The target is the calcium/calmodulin-dependent protein kinase II association-domain domain-containing protein from unclassified Candidatus Heimdallarchaeota, possibly just one domain of it.

Target sequence: MKLQISYYEGEFLTENEQIKEVKEVLMKILHGIQLRDNDTYKTYVKEDLTCFEPESQGFQIDGLDFHLFFGKVIPKPESYHLEIVRPTIRVFSDTAYASYTLLVSKKQGVDVKISSANETRIFQKEDGIWKMIHFHRSNTKEN

Starting nanobody, numbered sequentially: EVQLVESGGGVVQPGGSLRLSCVASRILSRSAILAWYRQTPGNQRDWLATIVGEKTKRYADSVKGRFTVSRDNAKNTVYLQMNSLRPEDTALYYCRDRNEDYWGQGTLVTVSS

Predicted complex (target, then binder):
């Protein structure tokens, strides 16, 4: 299978510029999750999303309903900070993946929680816009 | 469900300009993804431009620098400003809400002397 790179009249985006575009979308999704911003999530996530994560308890989740419900019923934190640690973003034509450890600290009332997870997210570019099509998230504290 | 109606097509000479409009039947969310396409007989629809919300705009290389997409939320309308038109821009032009499986009816643009 060949990776094909298309050249368009006018401007050709370098791999670094496409990596920046994917990173921007990734950060919009990650912040949108913390803010319970379902509109942003629906903008940058495909309706036929698939994923694995600890909350799925060993099963693949299909579609957006699980995450849109989360955004509807789980209150956003009073404040949060997130970082992606050692991110790798690779672009192959109109497909990309991001791999990283996500660190989140958040405050809710008197409680401060710090969590981390390893994540892989896969993106597809359609009509100029990158959207997430799949992700895998696992806890970093698994024994 | 959003229904979209294109208008503003017509006949123009090479080098001329037209502005196409796409009016939505409902208030568009600020995160809606709206896109313009064109089609010539016997060919698939070609993507031209996408606008997400009010500020994120992307263009196919074939029209970059000549076409501009914009949005007027008060009028529920998306525009495609087409400048420096060429005979190869002759086509039926469509707008689409990418979050919905719906196409407008199209508006015809003819660029000829």
């Amino acid at each position: 299978m060949k990776l094909q790179i298309s050249y368009y009249e006018g401007e050709f985006l370098t791999e670094n510029e496409q990596i920046k575009e994917v990173k921007e979308v990734l950060m919009k999704i990650l912040h949108g999750i913390q803010l319970r911003d379902n509109d942003t999530y629906k903008t940058y996530v495909k309706e036929d999303l698939t994923c694995f994560e600890p909350e799925s308890q060993g099963f693949q989740i299909d579609g957006l309903d699980f995450h849109l419900f989360f955004g509807k019923v789980i209150p956003k934190p009073e404040s949060y900070h997130l970082e992606i640690v050692r991110p790798t973003i690779r672009v192959f034509s109109d497909t990309a993946y991001a791999s990283y450890t996500l660190l989140v600290s958040k405050k809710q009332g008197v409680d401060v929680k710090i969590s981390s997870a390893n994540e892989t997210r896969i993106f597809q570019k359609e009509d100029g816009i990158w959207k997430m099509i799949h992700f895998h998230r696992s806890n970093t504290k698994e024994n | 469900e959003v229904q979209l109606v294109e208008s503003g097509g017509g006949v123009v000479q090479p080098g001329g300009s037209l502005r196409l409009s796409c009016v939505a039947s409902r208030i568009l969310s600020r995160s809606a993804i709206l896109a313009w396409y064109r089609q010539t007989p016997g060919n698939q629809r070609d993507w031209l431009a996408t606008i997400v919300g009010e500020k994120t705009k992307r263009y196919a290389d074939s029209v970059k620098g000549r076409f501009t997409v914009s949005r007027d939320n008060a009028k529920n309308t998306v525009y495609l400003q087409m400048n420096s038109l060429r005979p190869e821009d002759t086509a039926l032009y469509y707008c689409r809400d990418r979050n919905e499986d719906y196409w407008g009816q199209g508006t015809l643009v003819t660029v000829s002397s």

All structures and shifts in binding here are computed predictions, and none has been checked by measurement.

Problem. A variant of the starting nanobody combines p.Ser31Val, p.Leu34Met, p.Asn99Thr and p.Glu100Asp. In CDR1, Ser31 contacts target Asp39 and hydrogen-bonds to target Thr43. In CDR3, Asn99 grazes target Lys131. Leu34 and Glu100 have no steady partners. How does it compare?

Solution. Computed binding goes up, making this the current lead. Val31 rests against target Asp39 and Thr43, keeping the backbone hydrogen bond; Thr99 brushes Thr43, and Met34 has no steady contact. Salt bridges form from Asp100 to target Lys42 and from Arg30 to target Asp37. These plausibly help, though no change is isolated.

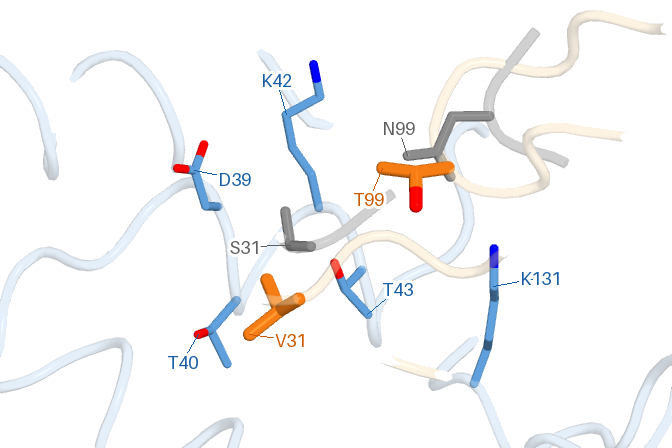
Changes p.Ser31Val and p.Asn99Thr near target Asp39, Thr43 and Lys131, with old side chains gray, new ones orange and target residues blue. Throughout, dashed lines are the polar contacts of just the one model drawn; the text counts only contacts that most of the models share.

Problem. Binder Arg30 pairs with target Asp37, Ile33 and Thr99 touch target Thr43, and Arg96 grazes target Asp127. What follows from p.Arg30His, p.Ile33Glu, p.Arg96Lys and p.Thr99His?

Solution. Predicted affinity falls sharply, and no reliable pose emerges. Weakening a salt bridge while putting charge into a nonpolar contact may contribute.

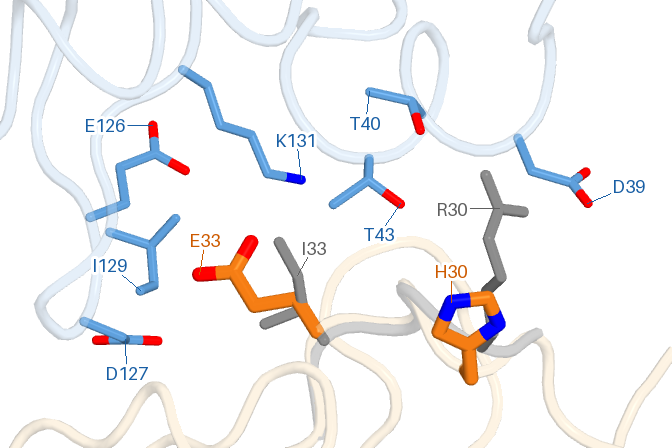
Changes p.Ile33Glu and p.Arg30His on the earlier pose, near target Asp39, Thr43 and Ile129.

Problem. Consider p.Arg30Tyr, p.Arg58Lys, p.Arg96Tyr and p.Asp100Gln. The old residues 30, 58 and 100 form salt bridges with target Asp37, Glu21 and Lys42 respectively, while Arg96 skims target Asp127. What happens?

Solution. Computed binding goes far down, with no dependable placement. Neutral side chains cannot sustain salt bridges, a possible cause.

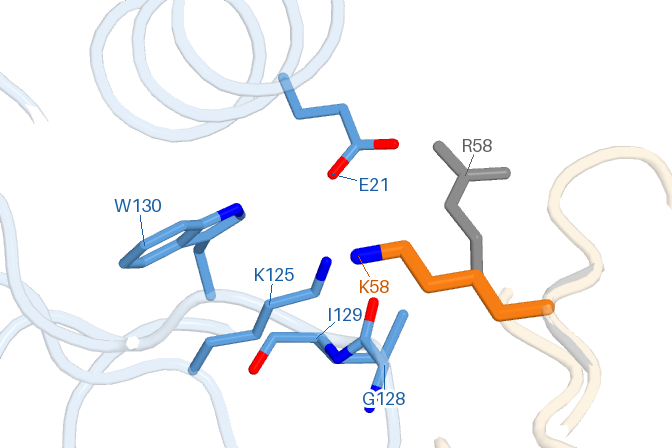
Change p.Arg58Lys on the earlier pose, near target Glu21 and Gly128.

Problem. In CDR2, Thr50 and Val52 lie against target Ile129, and Thr50 hydrogen-bonds to the target's Asp127 backbone. Binder Arg98 bridges target Glu126 and Asp127. How do p.Thr50Val, p.Val52Leu and p.Arg98Ile fare?

Solution. The variant cannot be placed confidently, and predicted affinity falls steeply. Removing the hydroxyl and positive charge probably leaves the acidic patch poorly matched, though Leu52 could also matter.

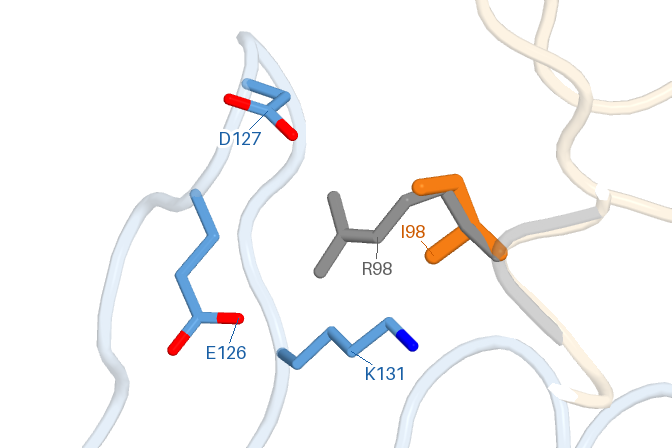
Change p.Arg98Ile on the earlier pose, near target Glu126, Asp127 and Lys131.

Problem. Binder Arg96 makes only glancing contact with target Asp127. What does p.Arg96Asn do alone?

Solution. Computed binding goes down heavily, leaving no trustworthy pose. So faint a contact cannot explain this; arginine may support the CDR3 loop or offset nearby negative charge.

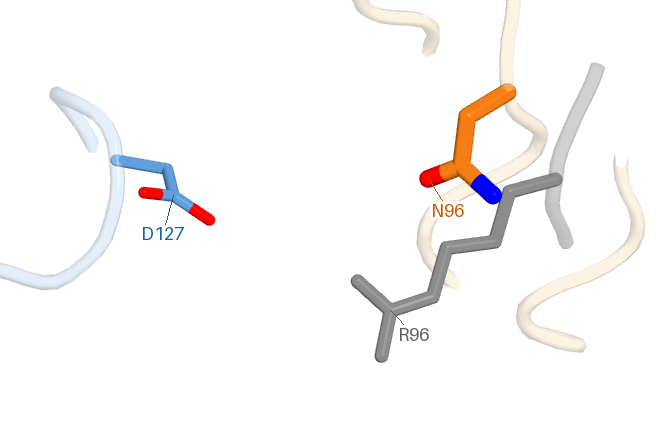
Change p.Arg96Asn beside target Asp127.

Problem. Take p.Arg30Lys, p.Ala32Thr, p.Arg58Tyr and p.Arg98Tyr. The arginines pair with target Asp37, Glu21 and the Glu126–Asp127 patch respectively, and Ala32 brushes target Thr43. Which way does the prediction move?

Solution. Predicted affinity falls a long way, and the pose is unresolved. Lysine keeps its charge, but the tyrosines cannot replace ionic pairs, which may explain the loss.

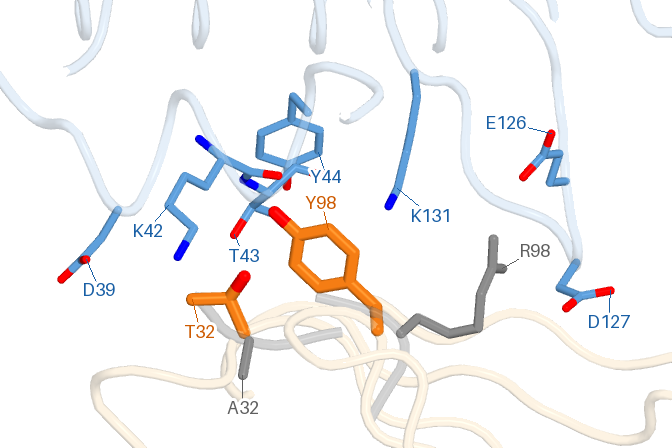
Changes p.Arg98Tyr and p.Ala32Thr on the earlier pose, near target Thr43, Glu126 and Asp127.

Problem. Binder Ile33 leans on target Thr43. What comes of moving its branch point with p.Ile33Leu?

Solution. Predicted affinity rises, and the variant becomes the current lead. Leu33 reaches target Ile129 as well as Thr43. Binder Ser29, Val31 and Thr99 gain contacts with target Asp39, Thr40 and Lys42 respectively, suggesting that the loops settle more closely against the helix.

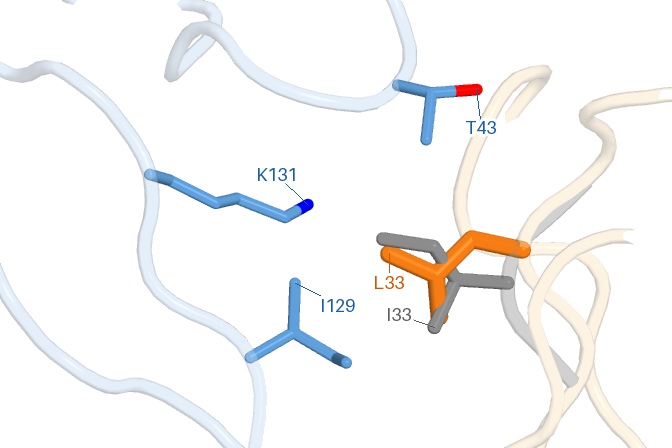
Change p.Ile33Leu near target Thr43, Ile129 and Lys131.

Problem. Binder Leu33 touches target Thr43 and Ile129, Glu54 has no steady partner, and Asp101 sits near target Glu47. What do p.Leu33Ala, p.Glu54Thr and p.Asp101Asn bring?

Solution. Computed binding goes up, and all these changes pass into the current lead. Ala33 only skims Thr43 and Thr54 has no steady contact, but Asn101 hydrogen-bonds to Glu47, and binder Ser29 to target Asp39. Trading charge repulsion for a hydrogen bond may outweigh the lost packing, although the contributions cannot be separated.

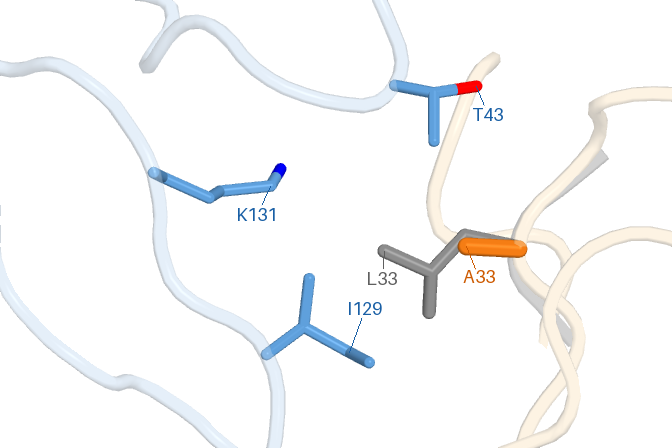
Change p.Leu33Ala near target Thr43 and Ile129.

Problem. Binder Val31 contacts target Asp39, Thr40 and Thr43, Thr50 bonds to the target's Asp127 backbone, and Arg58 and Arg98 hold their salt bridges. What about p.Val31Leu, p.Thr50Ile, p.Arg58Thr and p.Arg98Tyr?

Solution. A large fall in predicted affinity comes with no credible pose. Losing polar partners for target Glu21, Glu126 and Asp127 is a likely cause.

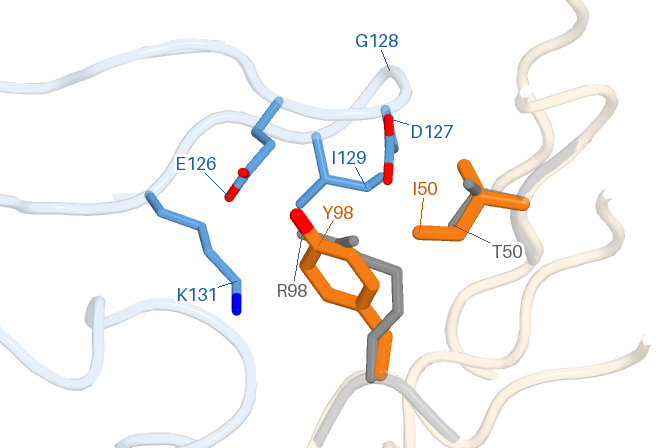
Changes p.Arg98Tyr and p.Thr50Ile on the earlier pose, near target Glu126, Asp127 and Ile129.

Problem. Binder Thr99 now nestles against target Lys42 and Thr43, hydrogen-bonding to the latter. How does p.Thr99Tyr compare?

Solution. Computed binding goes down sharply. Tyr99 contacts target Lys42 and hydrogen-bonds to Asp39, and binder Arg96 gains a salt bridge with target Asp127, but position 99 loses Thr43. The ring probably overshoots a site suited to a short side chain.

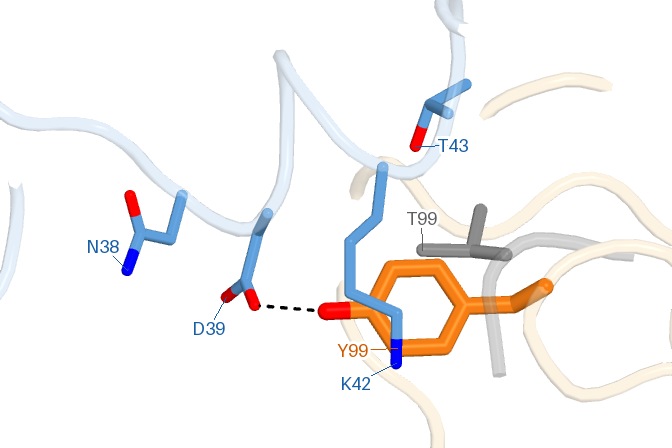
Change p.Thr99Tyr near target Asp39, Lys42 and Thr43.

Problem. A variant joins p.Thr99Tyr to p.Thr50Asp, p.Arg58Glu and p.Arg98Pro. The old residues engage target Thr43, Asp127, Glu21 and Glu126–Asp127 respectively. What results?

Solution. Predicted affinity falls drastically, without a settled pose. Tyr99 is already costly alone, and the new acids probably repel the target's own.

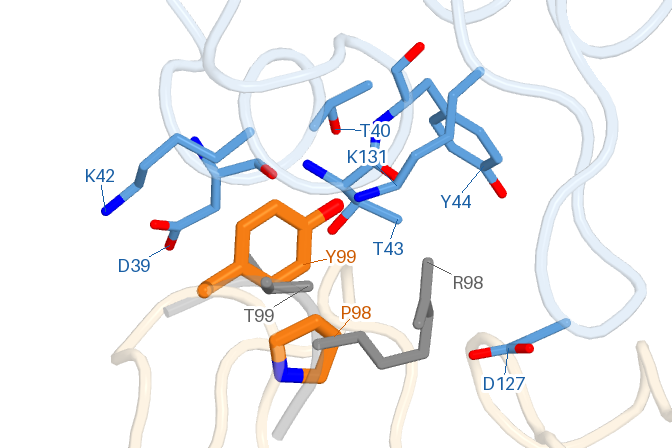
Changes p.Thr99Tyr and p.Arg98Pro on the earlier pose, near target Lys42, Thr43 and Asp127.

Problem. Binder Ser29, Thr50 and Asn101 hydrogen-bond to target Asp39, Asp127 and Glu47 respectively, while Arg98 bridges Glu126 and Asp127. What follows from p.Ser29Lys, p.Thr50Ser, p.Arg98Tyr and p.Asn101Asp?

Solution. Computed binding goes far down, and the nanobody docks differently. Lys29 grazes target Pro75, Ser50 hydrogen-bonds to target Gln57, Tyr98 lies against target Glu55 and Gln57, and Asp101 has no steady partner. The original site seemingly loses too many anchors.

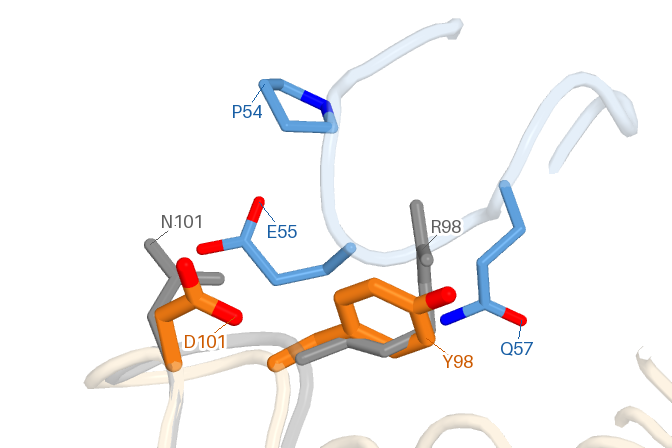
Changes p.Arg98Tyr and p.Asn101Asp near target Pro54, Glu55 and Gln57, with the old binder laid onto the new pose.

Problem. Binder Val52 sits against target Ile129. What is the effect of p.Val52Leu alone?

Solution. Predicted affinity falls steeply, even though Leu52 keeps Ile129 and adds target Tyr44. The contacts do not explain the loss; the longer side chain may crowd the interface.

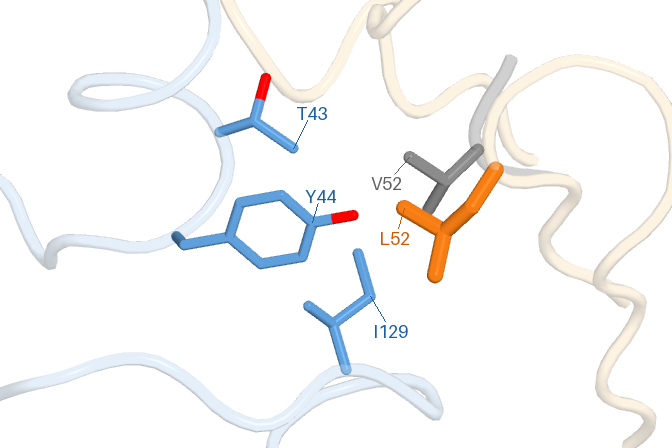
Change p.Val52Leu near target Thr43, Tyr44 and Ile129.

Problem. Consider p.Val31Ile, p.Arg58Gly, p.Asp100Leu and p.Asn101Gln. Val31 rests on target Asp39 and Thr40, while the others bond to target Glu21, Lys42 and Glu47 respectively. How does this variant do?

Solution. Computed binding goes down. Ile31 preserves valine's contacts, but Gly58 loses touch, Leu100 merely brushes Lys42, and Gln101 meets Glu47 without a hydrogen bond. Binder Arg98 trades its salt bridge to target Asp127 for backbone hydrogen bonds. The lost ionic pairs probably matter most.

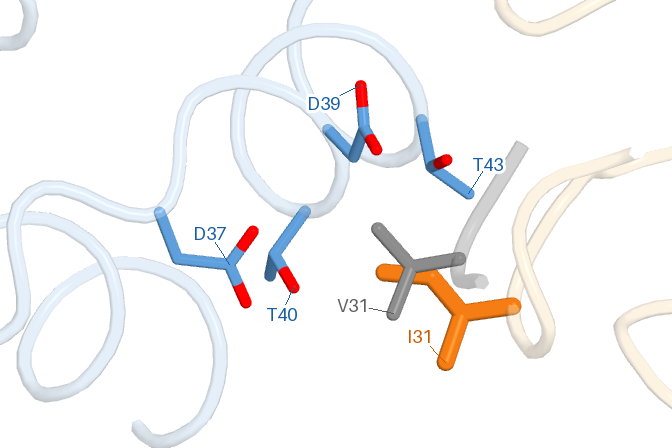
Change p.Val31Ile near target Asp39, Thr40 and Thr43.

Problem. Binder Val31 contacts target Asp39 and Thr40, and its backbone bonds to target Thr43. What does p.Val31Thr do?

Solution. Predicted affinity holds about level, so the current lead keeps valine. Thr31 retains the backbone bond and hydrogen-bonds to Thr40, apparently offsetting the lost packing.

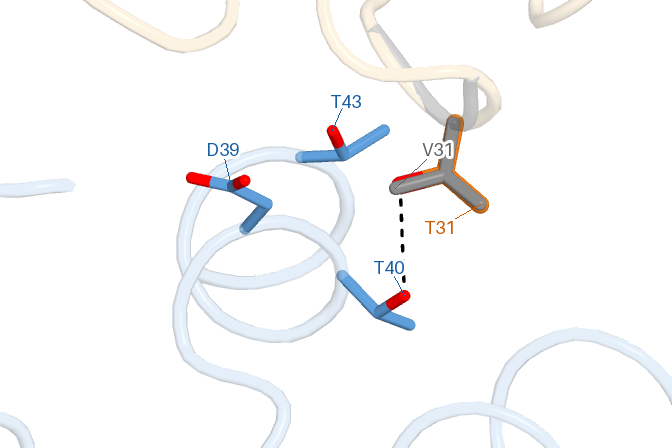
Change p.Val31Thr near target Asp39, Thr40 and Thr43.

Problem. Binder Ala32 skims target Thr43, Arg58 and Arg98 pair with the target's acids, and Asn101 bonds to target Glu47. What comes of p.Ala32Arg, p.Arg58Ala, p.Arg98Ser and p.Asn101Ile?

Solution. The pose shifts and computed binding goes down greatly. Arg32 approaches the like-charged target Lys42, Ala58 keeps only target Gly128, Ser98 grazes target Lys131, and Ile101 has no steady contact. Binder Thr99 also loses its hold. Repulsion and missing salt bridges probably act together.

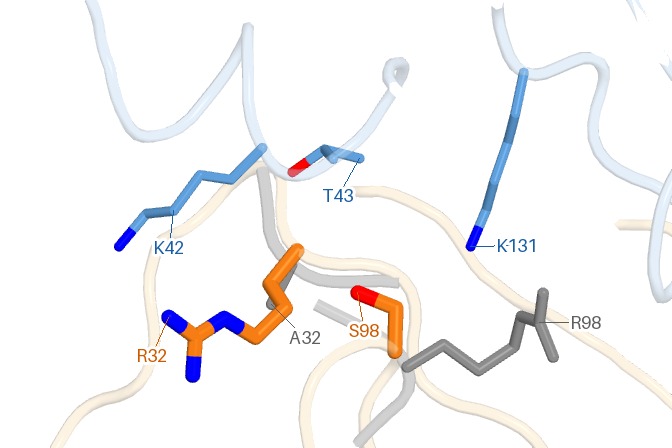
Changes p.Arg98Ser and p.Ala32Arg near target Lys42, Thr43 and Lys131, with the old binder laid onto the new pose.

The best design carries p.Ser31Val, p.Ile33Ala, p.Leu34Met, p.Glu54Thr, p.Asn99Thr, p.Glu100Asp and p.Asp101Asn. Its predicted affinity is far above the start's, with moderate confidence in the modelled interface.

Final sequence: EVQLVESGGGVVQPGGSLRLSCVASRILSRVAAMAWYRQTPGNQRDWLATIVGTKTKRYADSVKGRFTVSRDNAKNTVYLQMNSLRPEDTALYYCRDRTDNYWGQGTLVTVSS

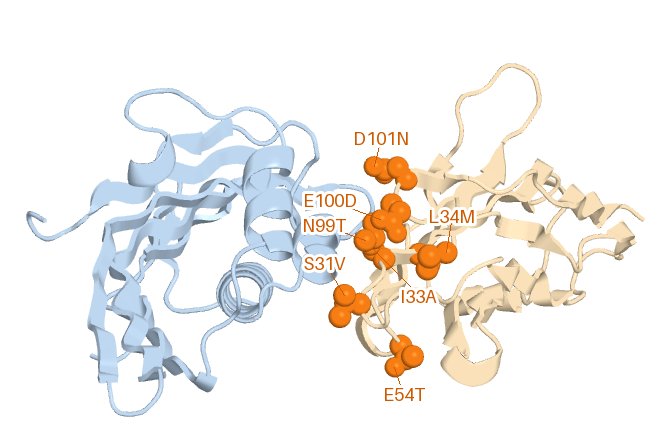
The final complex, with the target pale blue, the binder pale orange and side chains differing from the start as orange spheres.

The predictions favor a binder spanning the target's Asp39–Thr43 helix and Glu126–Ile129 turn. Binder Arg98 pairs with target Glu126 and Asp127, and Arg58 with target Glu21; every variant replacing either does worse, though neither is changed alone. Framework Tyr37 and Trp47 join Thr50 in hydrogen-bonding to target Asp127, while compact Val52 covers target Ile129.

Along the helix, the predictions favor short binder side chains: Ser29 for target Asp39, valine or threonine at 31, Thr99 for target Thr43, and acidic Asp100 for target Lys42. Neutral Asn101 suits target Glu47, and position 33 accommodates leucine or alanine. They disfavor leucine at 52, tyrosine at 99, asparagine in place of Arg96 and, less certainly, like charges facing each other across the interface.